Designing a nanobody against a MerR family transcriptional regulator from Aeromicrobium

Target sequence: MADPHEAAEAEPTPGEGLTWGVSAAADQLGVATSTLRTWDRRYDVGPAFRTTGGHRRYSAADIDRVRRMADLIDAGATPESAARVVLDAVPPVE

Starting nanobody (VHH), numbered sequentially along the chain: QVQLVETGGGLVQPGGSLRLSCTASGFTFGYSFATWYRQAPGKQRELVAVIWTSDGSTNYTDSVRGRFTISRDNTKNMVYLQMNSLKPEDTAVYYCNVGRVGSWGQGTQVTVSS

Structure prediction before any mutation:
Amino acid sequence: MADPHEAAEAEPTPGEGLTWGVSAAADQLGVATSTLRTWDRRYDVGPAFRTTGGHRRYSAADIDRVRRMADLIDAGATPESAARVVLDAVPPVE
Amino acid sequence: QVQLVETGGGLVQPGGSLRLSCTASGFTFGYSFATWYRQAPGKQRELVAVIWTSDGSTNYTDSVRGRFTISRDNTKNMVYLQMNSLKPEDTAVYYCNVGRVGSWGQGTQVTVSS
Repeated sequence: MADPHEAAEAEPTPGEGLTWGVSAAADQLGVATSTLRTWDRRYDVGPAFRTTGGHRRYSAADIDRVRRMADLIDAGATPESAARVVLDAVPPVE
Repeated sequence: QVQLVETGGGLVQPGGSLRLSCTASGFTFGYSFATWYRQAPGKQRELVAVIWTSDGSTNYTDSVRGRFTISRDNTKNMVYLQMNSLKPEDTAVYYCNVGRVGSWGQGTQVTVSS
């Protein structure tokens, strides 16, 4: 069961809008907190921001990137290939 | 049920180009991304390219970056893969997919040989 204190922690970050801790982000994504930490540590798919105490803060964009990784893995990609794909996405030509 | 049909493969010399097409039809509720995979004989199917429907962003596996371009026409449920500067290593059966559809089409064979 997720820690209710961490799961409820949403706060603004300068330039990022609202952010969520790892438990709240995991709840939104439907994955384990250990999965989010592993993807950040092993594959660099995680938040750009941490608190002064070192705690991960996921922005909406960070959550979207993690969701894209999860979707690709469910569709048959390896975690390594999915991570590379979500980290270096090329913006559309407009 | 979604049906996937890949076309546009063929035999081409090294350095040549091909454009693959993918038609997704059937009972479709929309998808958040489309992909191309390929499978060479004796190897596992590998991800080649992805396009995200929300913002149109794309990405590619390292071996094809700069040579292949994925695109889509969301009004016609068409997904494309433009392949330039083809190499013998690109020889494979190519498959498309849309979202998390659990079935595959028959694929289209691309053979790059002199």

All structures and outcomes below were computed, not measured, and came from assessing the interfaces of predicted complexes.

1. The first candidate had leucine in place of the binder's Trp52, in CDR2. The starting design, which served as the baseline, could not be placed reliably on the target, so the tryptophan had no known partners. The leucine variant was predicted to bind less avidly. It could not be placed reliably either, and no contact explained the decline.

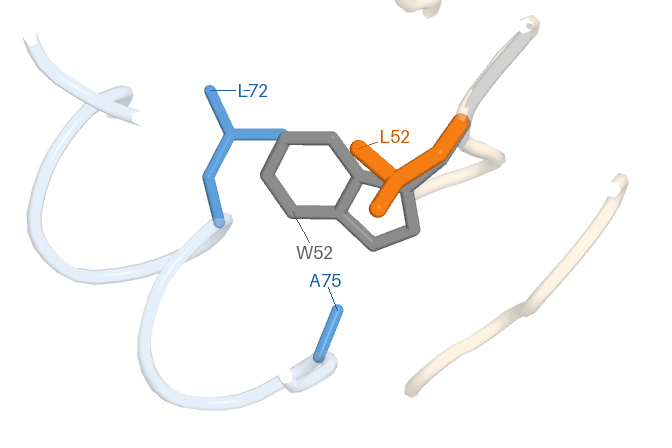
Leucine in place of Trp52 with target Leu72 and Ala75, the old binder overlaid on the new pose; the old side chain is gray, the new one orange and target residues blue. In every panel, a dashed line is a polar contact in that particular model; only those that persist from model to model count as bonds in the text.

2. This candidate had isoleucine in place of Val50, tyrosine in place of Asp55 and lysine in place of Gly56, all CDR2 positions without established contacts. Predicted affinity decreased relative to the baseline. The binding mode remained uncertain, and the loss could not be assigned to any one mutation.

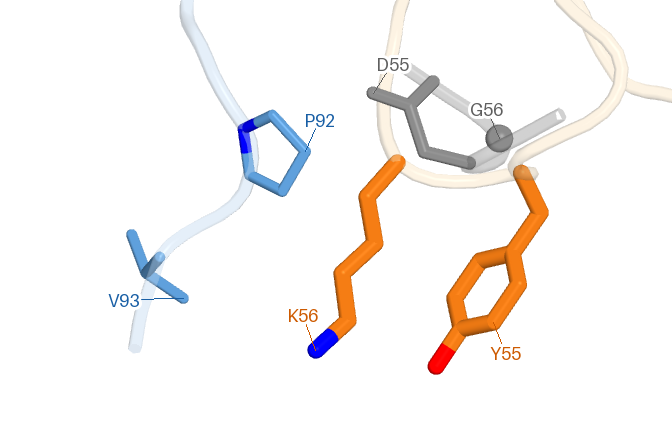
Tyrosine in place of Asp55 and lysine in place of Gly56 with target Pro92 and Val93, the old binder overlaid on the new pose.

3. Glutamine was put in place of Ser57, another CDR2 residue with no assignable partner. On this prediction, the mutation would make binding much stronger. A credible complex appeared, in which Gln57 formed a hydrogen bond with the target's helical Arg68. Glutamine reaches farther than serine, and its amide oxygen can accept a hydrogen bond from arginine, which probably helped settle the loop. Gln57 was carried into the new baseline.

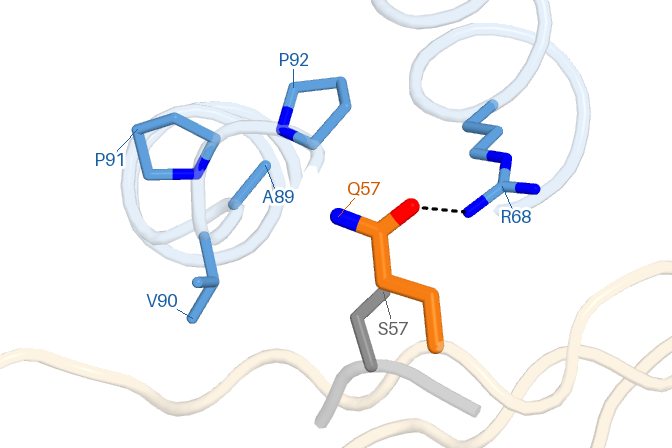
Glutamine in place of Ser57, with target Arg68 and Ala89 through Pro92.

4. The next candidate had lysine in place of Ser54, glutamine in place of Asn59 and, in CDR3, valine in place of Gly99. Ser54 had hydrogen-bonded to target Arg68, Asn59 had rested against target Val85, and Gly99 had grazed target Ala75. The variant was predicted to bind far less avidly than the baseline. Its placement became unreliable. A positive lysine beside the target's arginine was a plausible cause, though it was not tested alone.

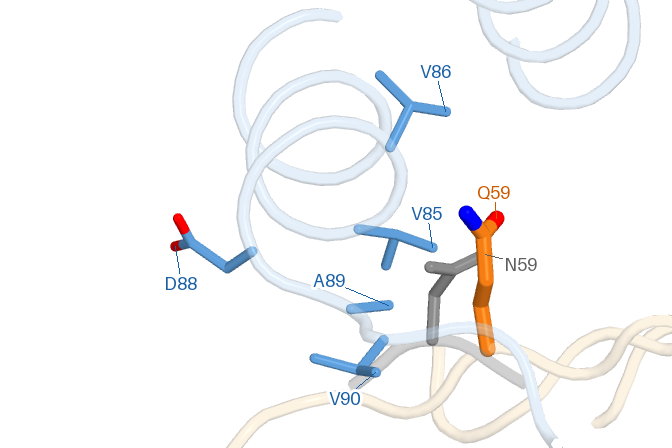
Glutamine in place of Asn59, with target Val85, Val86, Asp88, Ala89 and Val90.

5. Here the binder had aspartate in place of Ser54, isoleucine in place of Asn59 and tyrosine in place of Arg100. The first two residues had met target Arg68 and Val85, respectively, while Arg100, in CDR3, had formed salt bridges with target Asp71 and Asp74. Computed affinity fell sharply. No dependable complex remained, and with contacts disturbed across the interface, the damage could not be apportioned.

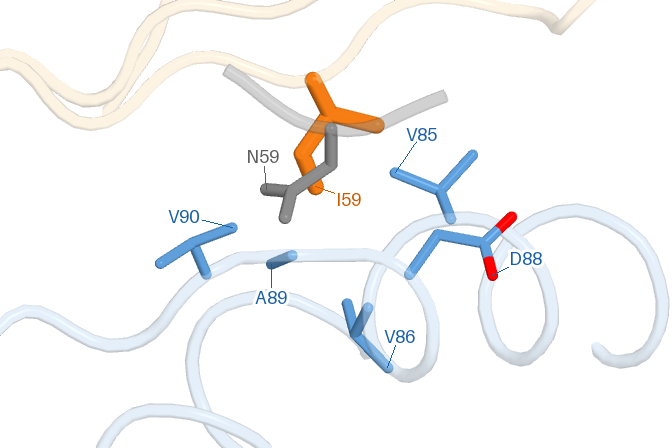
Isoleucine in place of Asn59, with target Val85, Val86, Asp88, Ala89 and Val90.

6. Tyrosine was put in place of Trp52, whose ring lay against target Arg68 and Leu72. On this prediction, binding would be much weaker. This mutation alone left the nanobody without a well-defined position. Tyrosine is aromatic too, but smaller and tipped with a hydroxyl, so it probably could not match tryptophan's broad cover of the leucine and the arginine's long side chain.

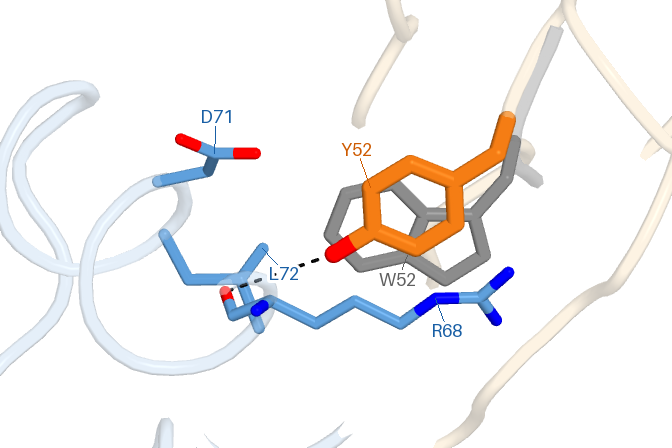
Tyrosine in place of Trp52, with target Arg68, Asp71 and Leu72.

7. This candidate had tyrosine in place of Thr35, tyrosine in place of Gln57 and phenylalanine in place of Arg100. Thr35, in CDR1, had brushed target Leu72, Gln57 had bonded to target Arg68, and Arg100 had paired with target Asp71 and Asp74. The variant was expected to bind far less avidly. It had no trustworthy placement. Losing the helpful glutamine might have sufficed, although the added rings could also have crowded the interface.

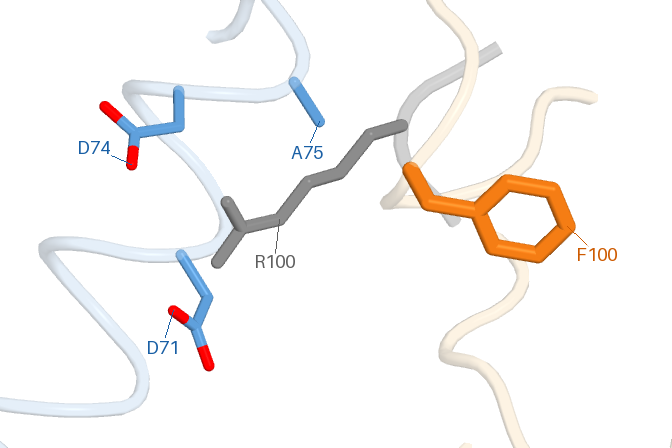
Phenylalanine in place of Arg100 with target Asp71, Asp74 and Ala75, the variant overlaid on the earlier design's pose.

8. CDR3 received aspartate in place of Gly99, serine in place of Arg100 and serine in place of Gly102. Gly99 had skimmed target Ala75, Arg100 had held its salt bridges, and Gly102 had lacked a steady partner. Predicted affinity roughly matched the baseline, which was retained. Asp99 still only skimmed Ala75, Ser100 lay against target Asp74 and Ala75, and Ser102 stayed free. The binder's framework Tyr37 gained a hydrogen bond to the Ala75 backbone, while its Tyr60 lost a backbone bond to target Asp88. The salt bridges thus seemed replaceable, perhaps because exposed charges are already well served by water.

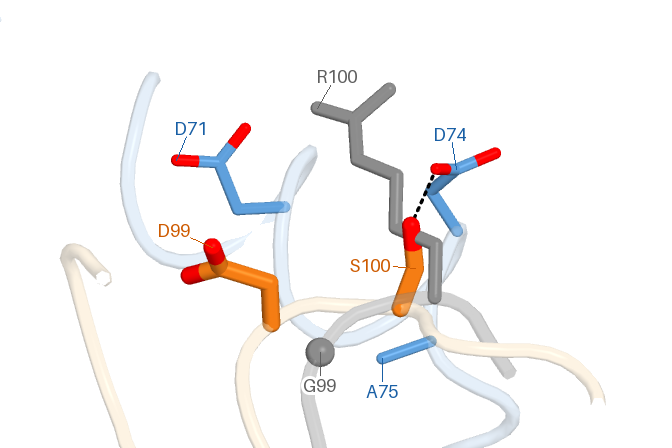
Serine in place of Arg100 and aspartate in place of Gly99, with target Asp71, Asp74 and Ala75.

9. Asparagine was put in place of Gln57, the hydrogen-bond partner of target Arg68. On this prediction, binding would be weaker. Asn57 made only glancing contact with target Arg68, Ala89, Val90 and Pro92. Binder Thr58 and Asn59 gained hydrogen bonds to the target's backbone, but binder Tyr60 and Arg65 lost hold of target Asp88. The same amide on a chain one carbon shorter apparently could not reach the arginine properly.

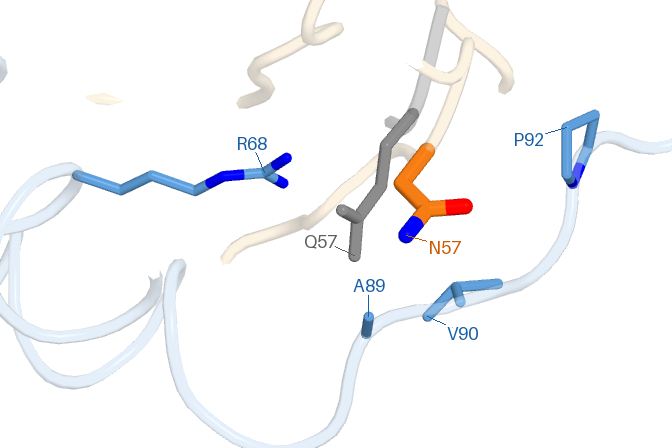
Asparagine in place of Gln57, with target Arg68, Ala89, Val90 and Pro92.

10. This candidate had serine in place of Phe29 in CDR1, with asparagine in place of Gly99 and lysine in place of Val101 in CDR3. Only Gly99 had made steady contact, lightly, with target Ala75. The variant was predicted to bind more avidly. Ser29 stayed free and Asn99 still grazed Ala75, but Lys101 lay against target Asp74 and Ala75. Binder Tyr37 gained a hydrogen bond to the backbone of target Ala77, while binder Arg100 lost its salt bridges. A long, positive side chain plausibly suited this acidic helix end, though its contribution was not isolated. All three mutations joined the baseline.

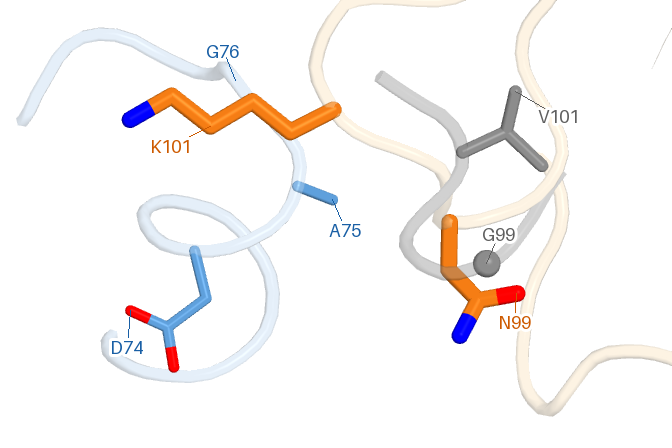
Lysine in place of Val101 and asparagine in place of Gly99 with target Asp74, Ala75 and Gly76, the old binder overlaid on the new pose.

11. Serine was put in place of Phe33 in CDR1, and proline in place of Asn97 in CDR3. Phe33 had covered target Asp71, Leu72 and Ala75, and Asn97 had brushed Ala75. Computed affinity dropped steeply. Ser33 only skimmed Leu72, Pro97 had no steady partner, and binder Lys101 left Ala75. Reduced nonpolar cover could have been responsible, as could proline's restriction of the backbone at the base of CDR3.

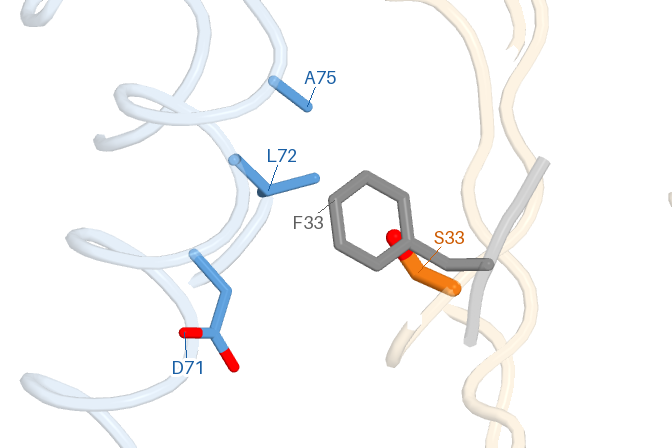
Serine in place of Phe33, with target Asp71, Leu72 and Ala75.

12. The binder received aspartate in place of Ser54, glutamine in place of Asn97 and isoleucine in place of Asn99. Ser54 had lightly met target Arg68, and both asparagines had grazed target Ala75. On this prediction, binding would be weaker. Asp54 formed a salt bridge with Arg68 but also approached the target's negative Asp64. Gln97 lost contact, Ile99 remained marginal and binder Lys101 left Ala75, although binder Arg100 regained target Asp74. Repulsion and a looser grip on Ala75 may have outweighed the new salt bridges.

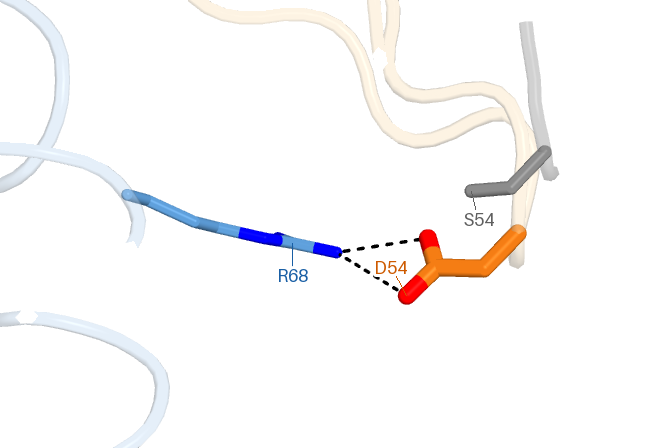
Aspartate in place of Ser54, with target Arg68.

13. This candidate had aspartate in place of Thr28, a CDR1 residue without a steady partner, and tyrosine in place of Trp52, which rested on target Arg68 and Leu72. It was predicted to bind far less avidly. The complex became uncertain, as in candidate 6, making the tyrosine the likelier cause.

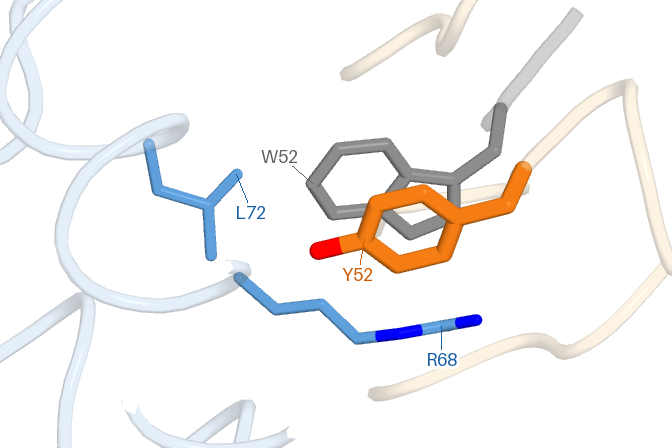
Tyrosine in place of Trp52, with target Arg68 and Leu72.

14. Tyrosine in place of Trp52 was then tested alone on the same baseline, removing the ring that covered target Arg68 and Leu72. Predicted affinity decreased greatly. Again no reliable placement emerged, so Asp28 had not been needed for the previous loss, and the revised CDR3 had evidently not relieved the dependence on tryptophan.

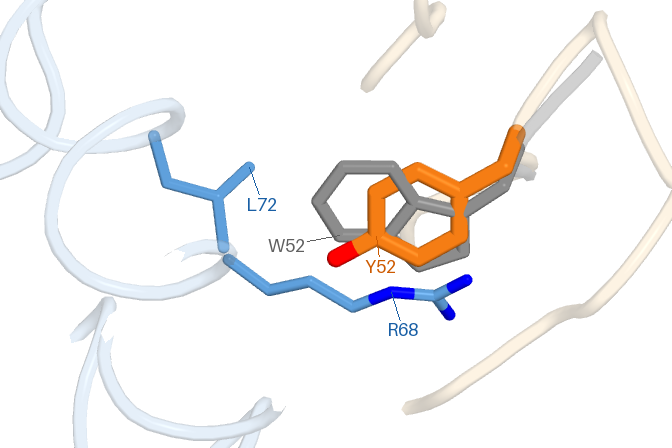
Tyrosine in place of Trp52 with target Arg68 and Leu72, the variant overlaid on the earlier design's pose.

15. Valine in place of Phe33 was combined with tyrosine in place of Trp52. Both old rings had touched target Leu72, with Phe33 also meeting target Asp71 and Ala75, and Trp52 meeting target Arg68. On this prediction, binding would be much weaker. The nanobody could not be positioned with confidence. Since tyrosine alone had done as much, this revealed little about the valine.

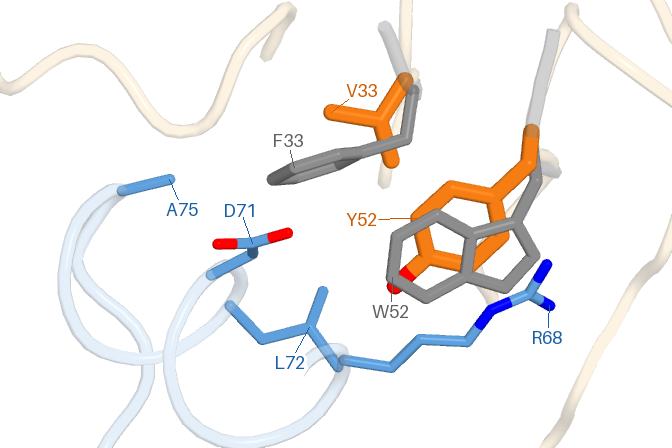
Tyrosine in place of Trp52 and valine in place of Phe33 with target Arg68, Asp71, Leu72 and Ala75, the variant overlaid on the earlier design's pose.

16. Alanine was put in place of Thr35, which had only brushed target Leu72. The variant was expected to bind less avidly than the baseline. Ala35 made no steady contact, and nearby binder Tyr37 lost both its packing against target Ala77 and its hydrogen bond to that residue's backbone. Threonine may therefore have mattered by supporting the local fit, more than its own light contact suggested.

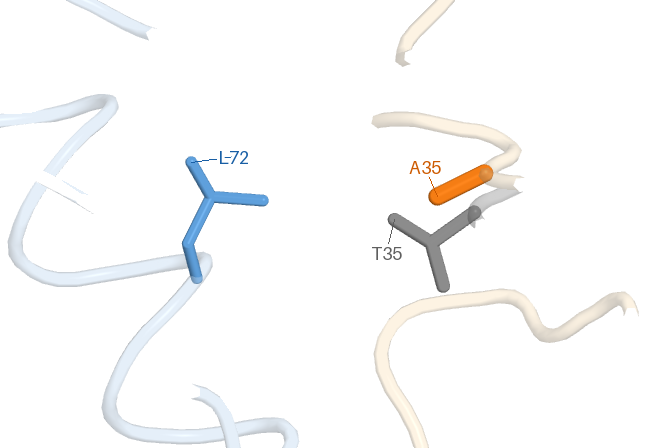
Alanine in place of Thr35, with target Leu72.

17. Threonine was put in place of Asn59, which had lain against target Val85 and Asp88 and hydrogen-bonded to the Asp88 backbone. Computed affinity decreased. Thr59 touched both residues and target Ala89 but lacked the hydrogen bond, and binder Tyr37 lost its bond to target Ala77. The short, branched side chain apparently gave up a polar contact without adding enough surface to compensate.

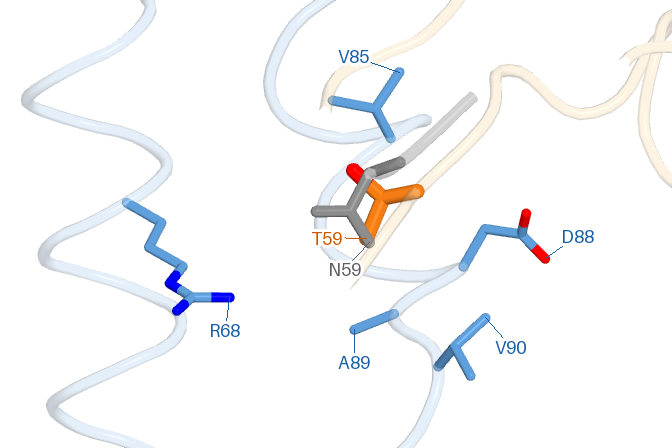
Threonine in place of Asn59, with target Arg68, Val85, Asp88, Ala89 and Val90.

18. This candidate had valine in place of Phe33 and tyrosine in place of Asn59. Phe33 had covered target Asp71, Leu72 and Ala75, while Asn59 had met target Val85 and bonded to target Asp88. On this prediction, binding would be stronger. The nanobody shifted, leaving Val33 against Asp71 and Tyr59 against Val85 and Asp88, without the asparagine's hydrogen bond. Binder Ser32, Tyr37 and Ser54 gained hydrogen bonds to target Asp71, the Ala75 backbone and Arg68, respectively, while binder Leu47 and Arg65 lost packing contacts. Tyrosine's broad ring may have supplied the surface that threonine lacked, and the smaller valine may have allowed the shift, but neither was tested alone. Both entered the baseline.

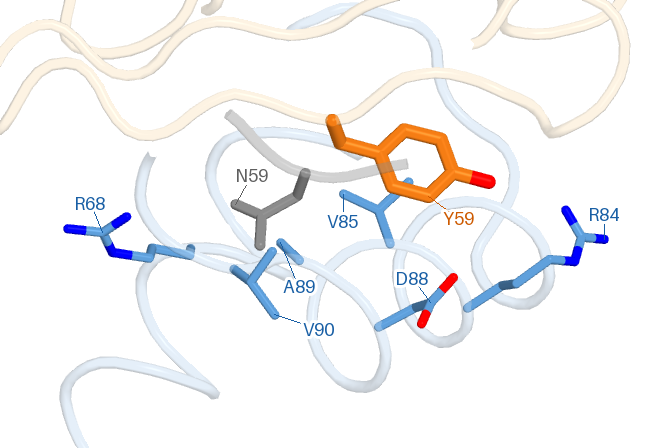
Tyrosine in place of Asn59, with target Arg68, Arg84, Val85, Asp88, Ala89 and Val90.

19. The binder received tyrosine in place of Trp52, threonine in place of Tyr59 and aspartate in place of Asn99. Trp52 had spanned target Arg68, Leu72, Val85 and Ala89, Tyr59 had covered target Val85 and Asp88, and Asn99 had met target Asp71 and Asp74. The variant was predicted to bind far less avidly. The nanobody moved again. Tyr52 touched only Arg68, hydrogen-bonding to its backbone, Thr59 kept only Val85, and Asp99 sat near the like-charged Asp71. Binder Ser32 lost its bond to Asp71, and binder Gln57 left target Val90. Lost nonpolar contact, consistent with the earlier Tyr52 candidates, was probably compounded by repulsion.

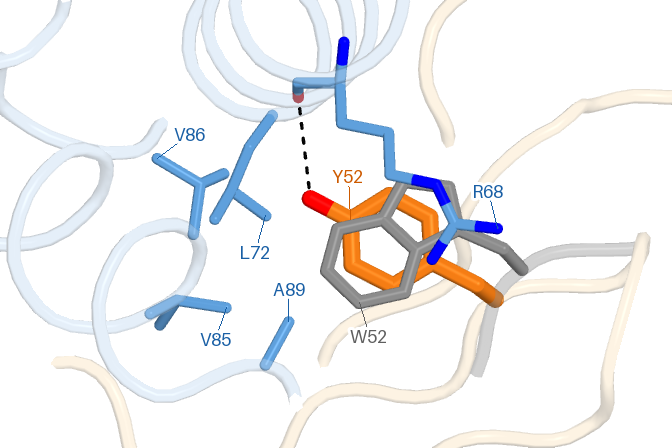
Tyrosine in place of Trp52, with target Arg68, Leu72, Val85, Val86 and Ala89.

The best design overall was candidate 18, which differed from the start by Ser29, Val33, Gln57, Tyr59, Asn99 and Lys101. It was predicted to bind far better than the starting nanobody, although its modelled interface was only moderately certain.

Final sequence: QVQLVETGGGLVQPGGSLRLSCTASGFTSGYSVATWYRQAPGKQRELVAVIWTSDGQTYYTDSVRGRFTISRDNTKNMVYLQMNSLKPEDTAVYYCNVNRKGSWGQGTQVTVSS

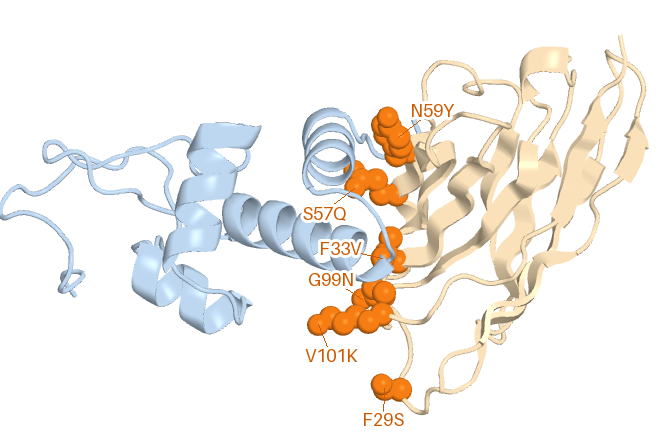
The whole final complex, with the target pale blue, the binder pale orange and the side chains that differ from the start as orange spheres.

The predictions favored a large aromatic residue surrounded by polar partners of suitable reach. Binder Trp52 covered the target's Leu72, Val85, Ala89 and Arg68, with binder Val50 also against Leu72. Target Arg68 was best served by glutamine at binder position 57, alongside Ser54 and Asp55. Target Val85 and Asp88 suited tyrosine at binder position 59, at least together with Val33, and binder Arg65 added a salt bridge to Asp88, although binder Asp62 remained near that like charge.

At the target's acidic Asp71 and Asp74, the favored binder presented neutral polar Ser32 and Asn99, small nonpolar Val33 and positive Lys101, while salt bridges from its Arg100 appeared dispensable. The target's turn from Ala75 to Ala77 offered backbone hydrogen bonds to binder Tyr37 and Asn97, with Thr35 apparently supporting the fit.

Above all, the predictions argued against replacing the binder's Trp52, even with tyrosine. They also disfavored shortening Gln57, trimming Thr35 to alanine and putting threonine at position 59. More tentatively, since these mutations were never isolated, they suggested avoiding serine at binder position 33, proline at 97, and added charges that sit close to like charges at the target's Asp64, Arg68 or Asp71.